# Side-chain swaps in a minibinder for phenylalanyl-tRNA synthetase subunit alpha

The target is phenylalanyl-tRNA synthetase subunit alpha from Flavobacteriaceae.

Target sequence: MRKDIIIPEVENVYIVAIKEWNEDFGENSWYAYILNNSSEKLEMAMVVSHASGIINNEERKTGNFRHMFNEVLPETAVKVELLENNVLQLNNYFMLTYFQNGKLYEKNFTFEANSIIDDNTTELQSINRIGVIGK

Starting binder sequence: DYIEKLKILLKHYAEKNFPGFDDDWKITIEREDDDDGKMATFTATITDKDGEELFNQELKAPISTLNQ

Folding the sequences together gives this model.
Amino acid sequence: MRKDIIIPEVENVYIVAIKEWNEDFGENSWYAYILNNSSEKLEMAMVVSHASGIINNEERKTGNFRHMFNEVLPETAVKVELLENNVLQLNNYFMLTYFQNGKLYEKNFTFEANSIIDDNTTELQSINRIGVIGK
Amino acid sequence: DYIEKLKILLKHYAEKNFPGFDDDWKITIEREDDDDGKMATFTATITDKDGEELFNQELKAPISTLNQ
């Protein structure tokens, strides 16, 4: 085997959208999650999100939503917020800030308007779920 | 240690998100432990130089993980 490889592990930390049953509405809804697909925990993770776009030639935008999490273990995901139908039609922006191994990281993710749909899902193998990965 | 890390993260956030942020602003973190002594709630605020609170966020952590 000549490609051994120890390929350097890809430290993958993402915001993902996962569809799951919403008991309050009696239907499936999309939720934003932090996915820690890396080998080290995240600490003091903070997510700040907002949505904006143009619908019927009118600008729409939300305020900011913030959530903090003490830690996100390796190969786990934590639920951040419901993505209501009115924001699915907008561009959704997420800023994720966290410590990992004593270093501060900031990552930004975008879901384009109307891109959070079943056809854009992929397997999230580390958590055995499917979802749309933010870009 | 925990509070200092949280202040570092919040300073980074404030520098990027609040125009005019500088050393005259205050980042205050208050800790309150739950009655059972297992969880601590940290309440973080950022106050500008005029005393206006522009940021408020809670964070809970197990006390067992905070200090040795």
């Amino acid at each position: 085997m000549r490609k051994d490889i120890i390929i350097p592990e890809v430290e993958n930390v993402y915001i993902v959208a996962i569809k799951e049953w919403n008991e309050d509405f009696g239907e499936n809804s999309w939720y934003a999650y932090i996915l820690n697909n890396s080998s080290e925990k995240l600490e003091m993770a903070m997510v700040v999100s907002h949505a904006s776009g143009i619908i019927n030639n009118e600008e729409r935008k939300t305020g900011n939503f913030r959530h903090m999490f003490n830690e996100v273990l390796p190969e786990t995901a934590v639920k951040v917020e419901l993505l209501e139908n009115n924001v699915l039609q907008l561009n959704n922006y997420f800023m994720l800030t966290y410590f990992q191994n004593g270093k501060l990281y900031e990552k930004n993710f975008t879901f384009e308007a109307n891109s959070i749909i079943d056809d854009n899902t992929t397997e999230l193998q580390s958590i055995n779920r499917i979802g749309v990965i933010g870009k | 240690d925990y509070i200092e890390k949280l202040k570092i993260l919040l300073k980074h956030y404030a520098e990027k998100n609040f125009p005019g942020f500088d050393d005259d602003w205050k980042i205050t973190i208050e800790r309150e432990d739950d009655d059972d002594g297992k969880m601590a709630t940290f309440t973080a605020t950022i106050t500008d130089k005029d005393g206006e609170e522009l940021f408020n966020q809670e964070l809970k952590a197990p006390i067992s993980t905070l200090n040795q």

All structures and binding outcomes described here come from computation rather than experiment.

## Step 1: L9K/A61P

L9K/A61P ranks far lower than the starting design and yields no reliable model of the complex. In the binder's first helix, L9 normally nestles among the target's M44, M46, T97, F99 and L104, while A61, on its third strand, rests against target N70. Lysine would bury a charge in a largely nonpolar patch, and proline could distort the strand, so either swap may be responsible.

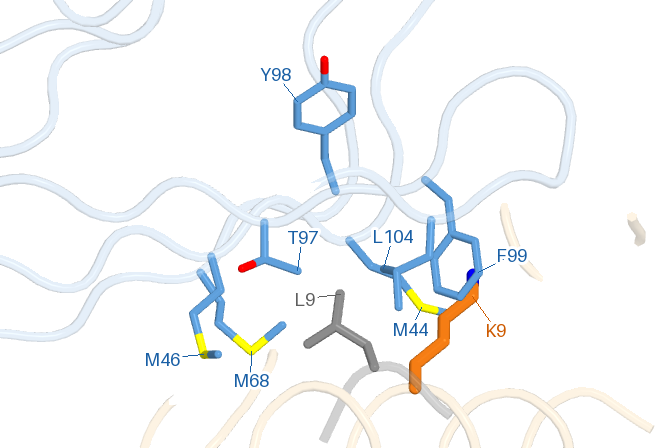
L9K laid onto the earlier pose near target M44, M46, F99 and L104, with the old side chain gray, the new one orange and target residues blue. These views use one predicted model apiece and draw its polar contacts as dashes; the text follows the consensus of the predictions, so the two can differ.

## Step 2: N56Q/Q57Y

The strand swaps N56Q/Q57Y score far below the starting design. Binder position 56 loses its backbone hydrogen bond to target R66. Y57 keeps contact with target M68 and hydrogen-bonds to its backbone, but gives up the packing against R66 that glutamine provides. The binder's L9, F55 and L59 each lose a contact too, suggesting a poorer overall fit.

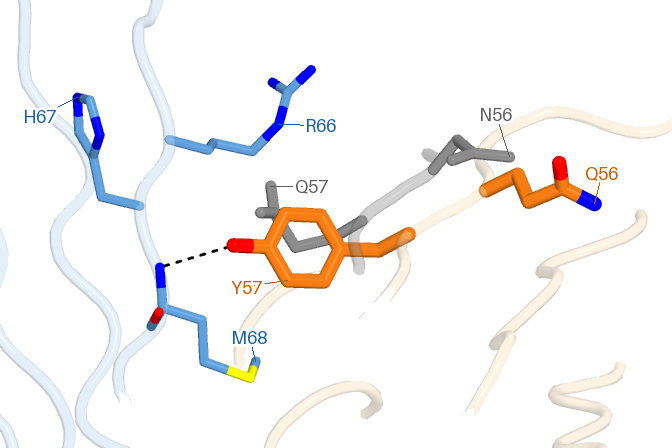
N56Q/Q57Y beside target R66, H67 and M68.

## Step 3: Y2S/L59F/K60T

Y2S/L59F/K60T is predicted to be very harmful to the starting design. On the helix, Y2 lies against target M44 and hydrogen-bonds to N70, whereas serine hardly reaches M44. On the strand, L59 spans target M68, F69 and N70, but phenylalanine meets only M68. Binder position 60 has little contact to lose. Thinner packing around the two methionines probably outweighs the hydrogen bonds gained elsewhere.

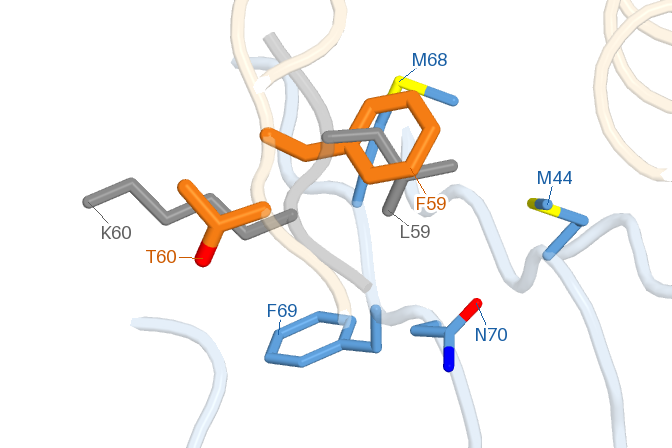
L59F/K60T with target M44, M68, F69 and N70.

## Step 4: L6F/K16R

With the helix swaps L6F/K16R, the binder ranks higher than the start and becomes the best design so far. F6 covers target M44 and M68, as leucine does, and R16 keeps the salt bridge to target E106 while also packing against it. The binder's Q57 gains a hydrogen bond to target R66. Aromatic rings pair well with methionine, and arginine offers a broader charged group, so either swap could contribute.

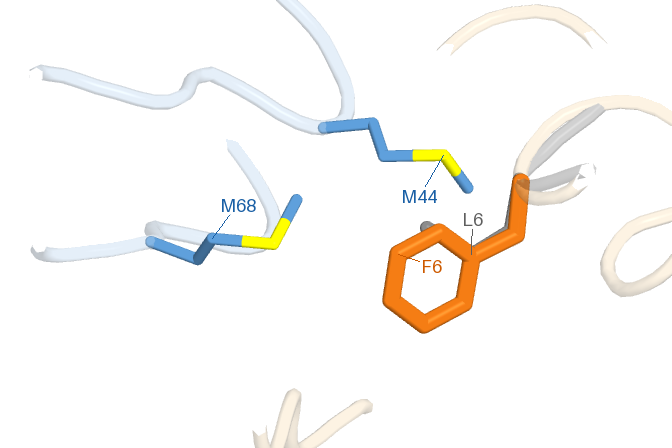
L6F next to target M44 and M68.

## Step 5: F6V/L59F

F6V/L59F ranks far below the best design so far. Valine retains contact with target M44 but not M68. F59 again touches only target M68, giving up M44, F69 and N70. The likely cost is that neither binder position now bridges the two methionines.

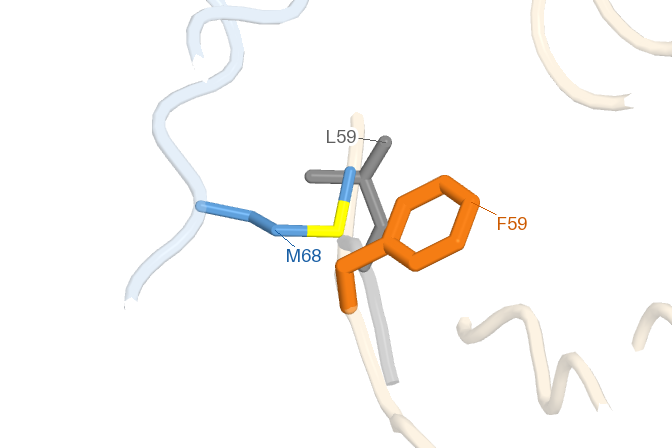
L59F beside target M68, with the old binder laid onto the new pose.

## Step 6: K5R/Y13H/Q57V

K5R/Y13H/Q57V is predicted to be harmless, but offers no gain and is not kept. R5 preserves lysine's salt bridge to target E43 and its packing on M44 and F99. Further along the helix, H13 still meets target M46 and V48, trading M95 for a hydrogen bond to R66. V57 lies against target R66 and M68 without glutamine's hydrogen bond. The backbone bond from binder N56 also disappears, so these polar links look replaceable when most packing survives.

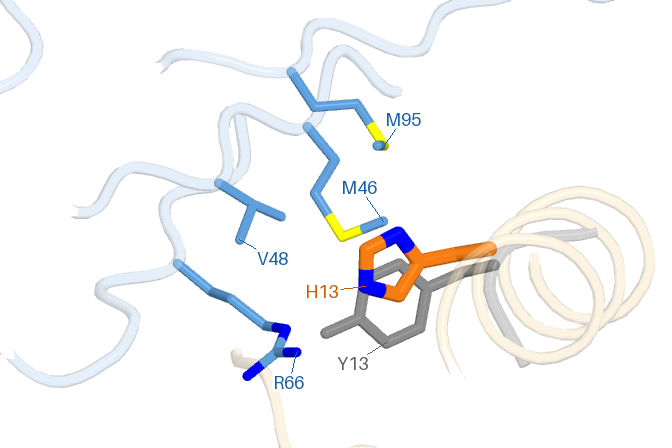
Y13H among target M46, V48, R66 and M95.

## Step 7: F55V/K60E

F55V/K60E scores about level with the best design so far, which stays in place. Valine gives up most of the contact that F55 makes from the strand to target R66, while binder Y13 picks up contacts with that arginine, perhaps compensating. Position 60 only grazes target N70 with either charge, which may explain why the reversal is tolerated.

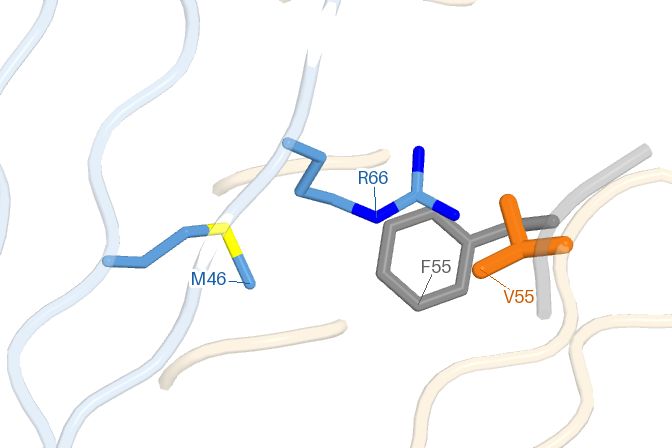
F55V near target M46 and R66.

## Step 8: I8E/R16K

The pair I8E/R16K is predicted to be neutral and is not carried forward. E8 leans on target F99 as isoleucine does, presumably through its methylene groups, and K16 maintains both the packing and the salt bridge with target E106. Either positive side chain appears to serve at binder position 16.

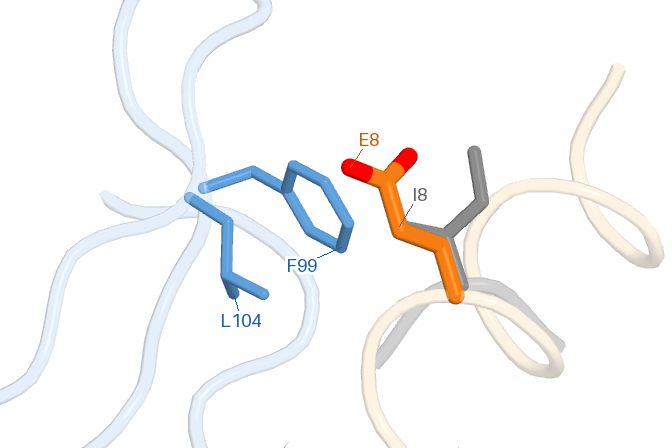
I8E beside target F99 and L104.

## Step 9: H12Y/R16W/A61L

H12Y/R16W/A61L scores far below the best design so far, and the binder docks differently. Before the swaps, H12 touches target L104, and both H12 and R16 make polar bonds to target E106. Afterward, Y12 sits on target M44 and M68, W16 lies by target E43, M44, N70 and E71, and position 61 moves from target N70 to E106. Removing both partners of E106 may take away an anchor that orients the helix.

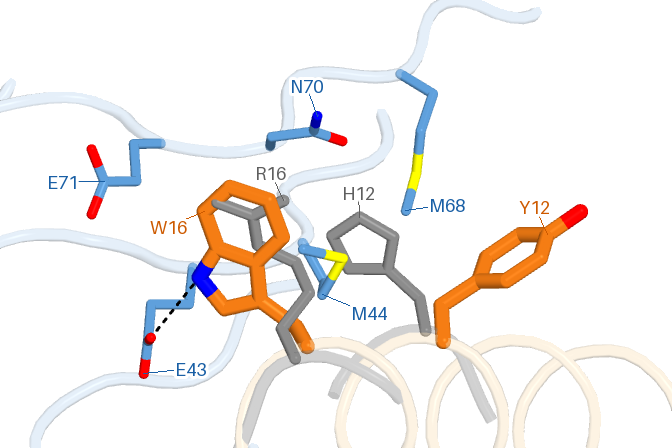
H12Y/R16W with target E43, M44, M68, N70 and E71, the old binder laid onto the new pose.

## Step 10: F6L/R16K/A61V

F6L/R16K/A61V ranks much lower than the best design so far. L6 still meets target M44 and M68, K16 keeps the salt bridge to target E106 without the extra packing, and V61 touches target N70 as alanine does. Binder Q57 and L59 each lose a contact, but such modest changes hardly explain the drop. Since this variant is the starting sequence plus A61V, the branched residue at 61 is a reasonable suspect.

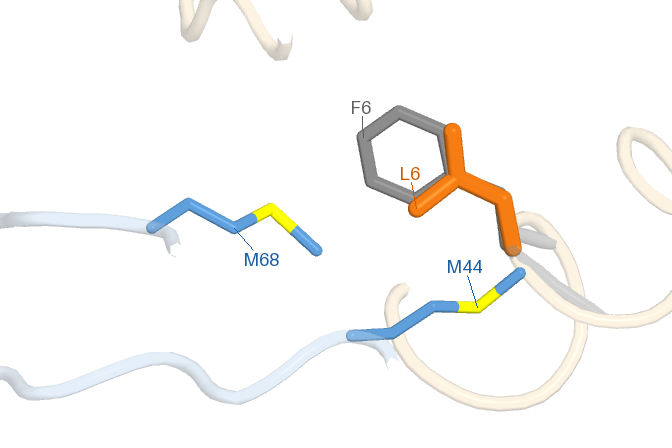
F6L against target M44 and M68.

## Step 11: I8L/L9I

Exchanging two helix neighbors, I8L/L9I, is predicted to be harmful to the best design so far. L8 stays on target F99. I9 retains target M44, F99 and L104 and adds T97, but loses M46 and M68. Isoleucine branches closer to the backbone than leucine, so this patch may be sensitive to shape as well as hydrophobicity.

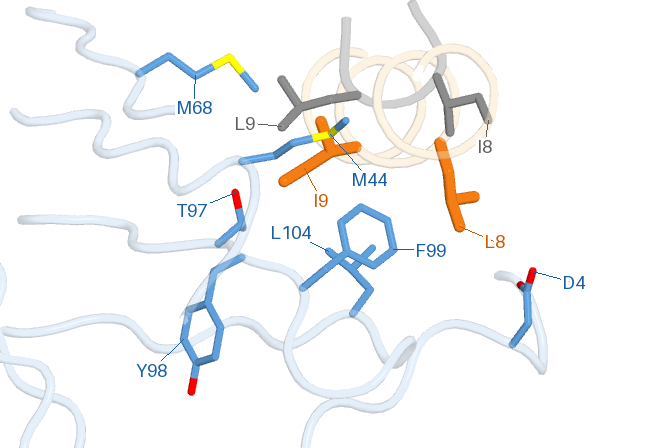
I8L/L9I among target M44, M68, T97, F99 and L104.

## Step 12: F55Y/Q57W

With F55Y/Q57W, the binder scores far below the best design so far. Y55 makes only glancing contact with target R66, where phenylalanine packs. W57 keeps target R66 and M68 and reaches M46, but lacks glutamine's hydrogen bond. Valine lacks it too in step 6, without an overall penalty, so bulk seems the likelier problem at 57.

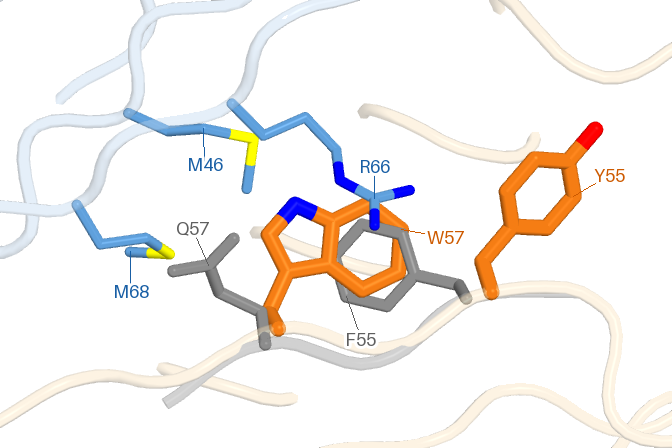
F55Y/Q57W beside target M46, R66 and M68.

## Step 13: H12E/Q57Y/A61T

H12E/Q57Y/A61T is predicted to be strongly harmful, leaving no dependable docking arrangement. Glutamate would put a negative charge where H12 hydrogen-bonds to the target's acidic E106. Tyrosine again brings a large ring toward target R66 and M68, and threonine adds a branch near target N70. Repulsion and crowding are both plausible, but cannot be told apart here.

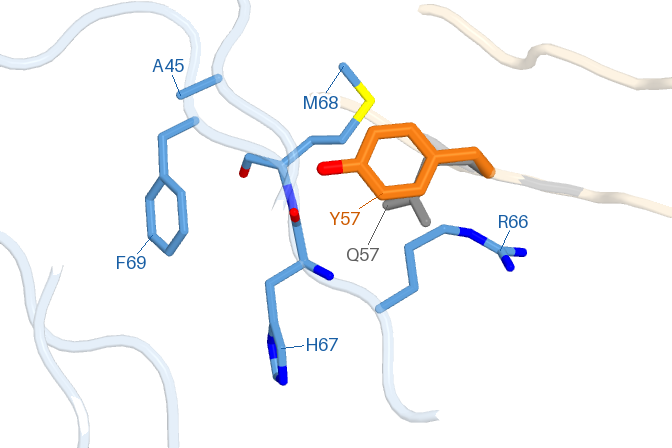
Q57Y laid onto the earlier pose near target R66, H67 and M68.

## Step 14: F6Y/L9Y/Y13F

F6Y/L9Y/Y13F ranks far lower than the best design so far, and its placement on the target is uncertain. Binder F6 and L9 normally cover the methionine-rich patch around target M44 and M68, while Y13 covers target M46, V48 and M95. The new tyrosines may bury hydroxyl groups without partners, and a ring at 9 may not fit in leucine's space.

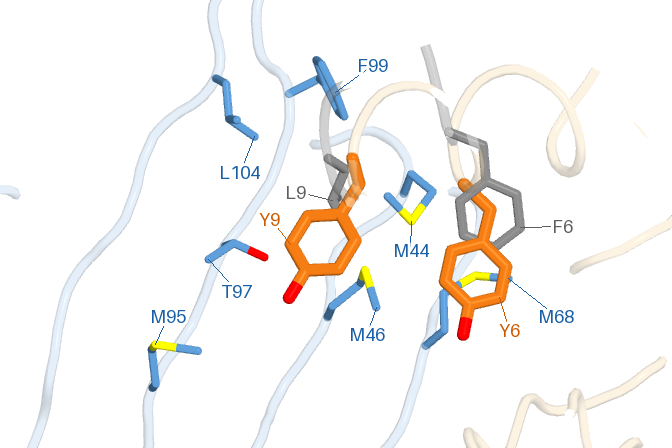
F6Y/L9Y with target M44, M46, M68, F99 and L104.

## Step 15: K5M/F6I

K5M/F6I scores far below the best design so far and settles in a different orientation. K5 normally pairs its charge with target E43 and lays its stem across M44 and F99. Methionine instead ends up by target M46, R66 and M95, while I6 leaves target M44 and M68 and just brushes L104. Losing the salt bridge may free the helix to move, though the new shape at 6 could also matter.

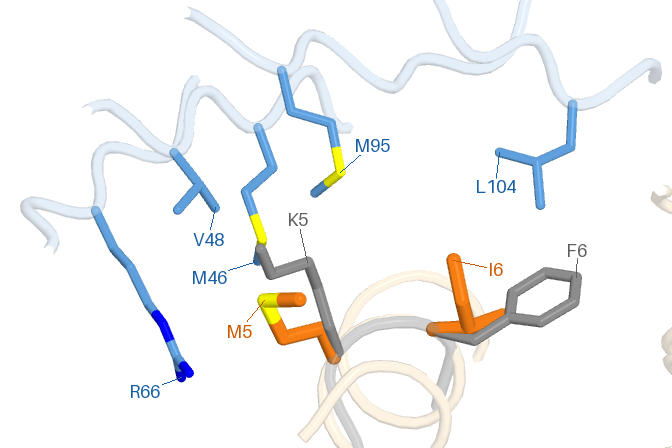
K5M/F6I near target M46, R66, M95 and L104, with the old binder laid onto the new pose.

## Step 16: F6L/Q57V/K60H

F6L/Q57V/K60H scores above the best design so far and takes its place. L6 keeps target M44 and M68, V57 packs against target R66 and M68 without the former hydrogen bond, and H60, like lysine, only skims target N70. The gains appear along the helix, where binder L9, L10 and N17 reach target T97, M46 and M95, respectively. Smaller residues at 6 and 57 may let the helix seat more closely, though no swap is tested alone.

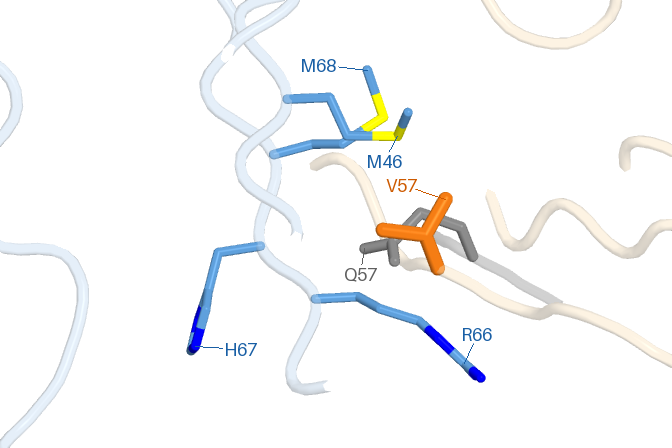
Q57V with target M46, R66, H67 and M68.

## Step 17: L10V/N56T/H60M

L10V/N56T/H60M ranks far lower than the best design so far, and the binder shifts. V10 loses target M46, and T56 loses the backbone bond to target R66. M60, at a position previously near target N70, now forms backbone hydrogen bonds with target R66 and M68 and touches H67. This apparent slide of the strand may unseat the helix, since binder Y2 loses its hydrogen bond and L9 loses target T97 and L104.

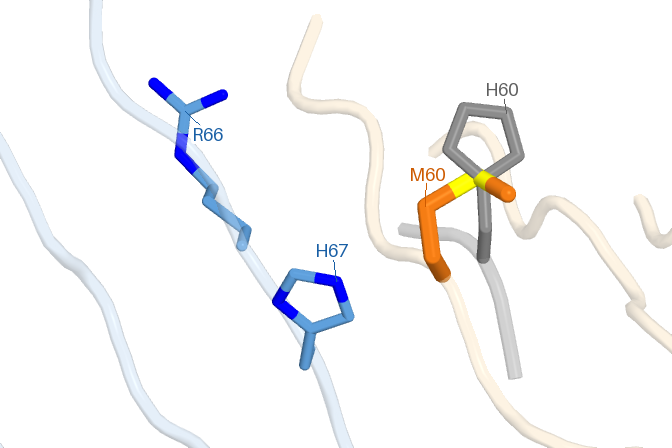
H60M beside target R66 and H67, with the old binder laid onto the new pose.

## The final design: K16R/Q57V/K60H

The best design overall comes from step 16 and ranks far higher than the start. It carries K16R/Q57V/K60H, with position 6 back at leucine, and its interface is predicted with confidence.

Final sequence: DYIEKLKILLKHYAERNFPGFDDDWKITIEREDDDDGKMATFTATITDKDGEELFNVELHAPISTLNQ

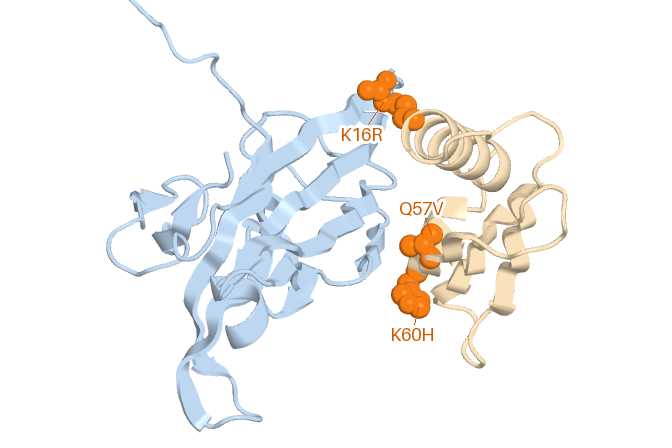
The final complex, with the target pale blue, the binder pale orange and the K16R/Q57V/K60H side chains as orange spheres.

## What this target wants from a binder

The predictions favor a helix and a strand that together cover the target's M44, M46, M68 and F99. On the binder, that means leucine at 9 and 59, leucine or phenylalanine at 6, and valine or glutamine at 57. Binder Y2, L10 and a tyrosine or histidine at 13 extend the cover.

Around this nonpolar center, they favor lysine or arginine at binder positions 5 and 16, facing target E43 and E106, with histidine at 12 as a second partner for E106. Binder positions 8, 55 and 60 accept some variation.

The models disfavor charge or altered shape at 9, beta-branching at 6, large rings at 57 or 59, replacements for N56 or A61, and removal of the partners of the two target glutamates. Because these swaps come in combinations, each warning is an inference. Together they suggest that close fit and complementary charge matter more to predicted binding than added bulk.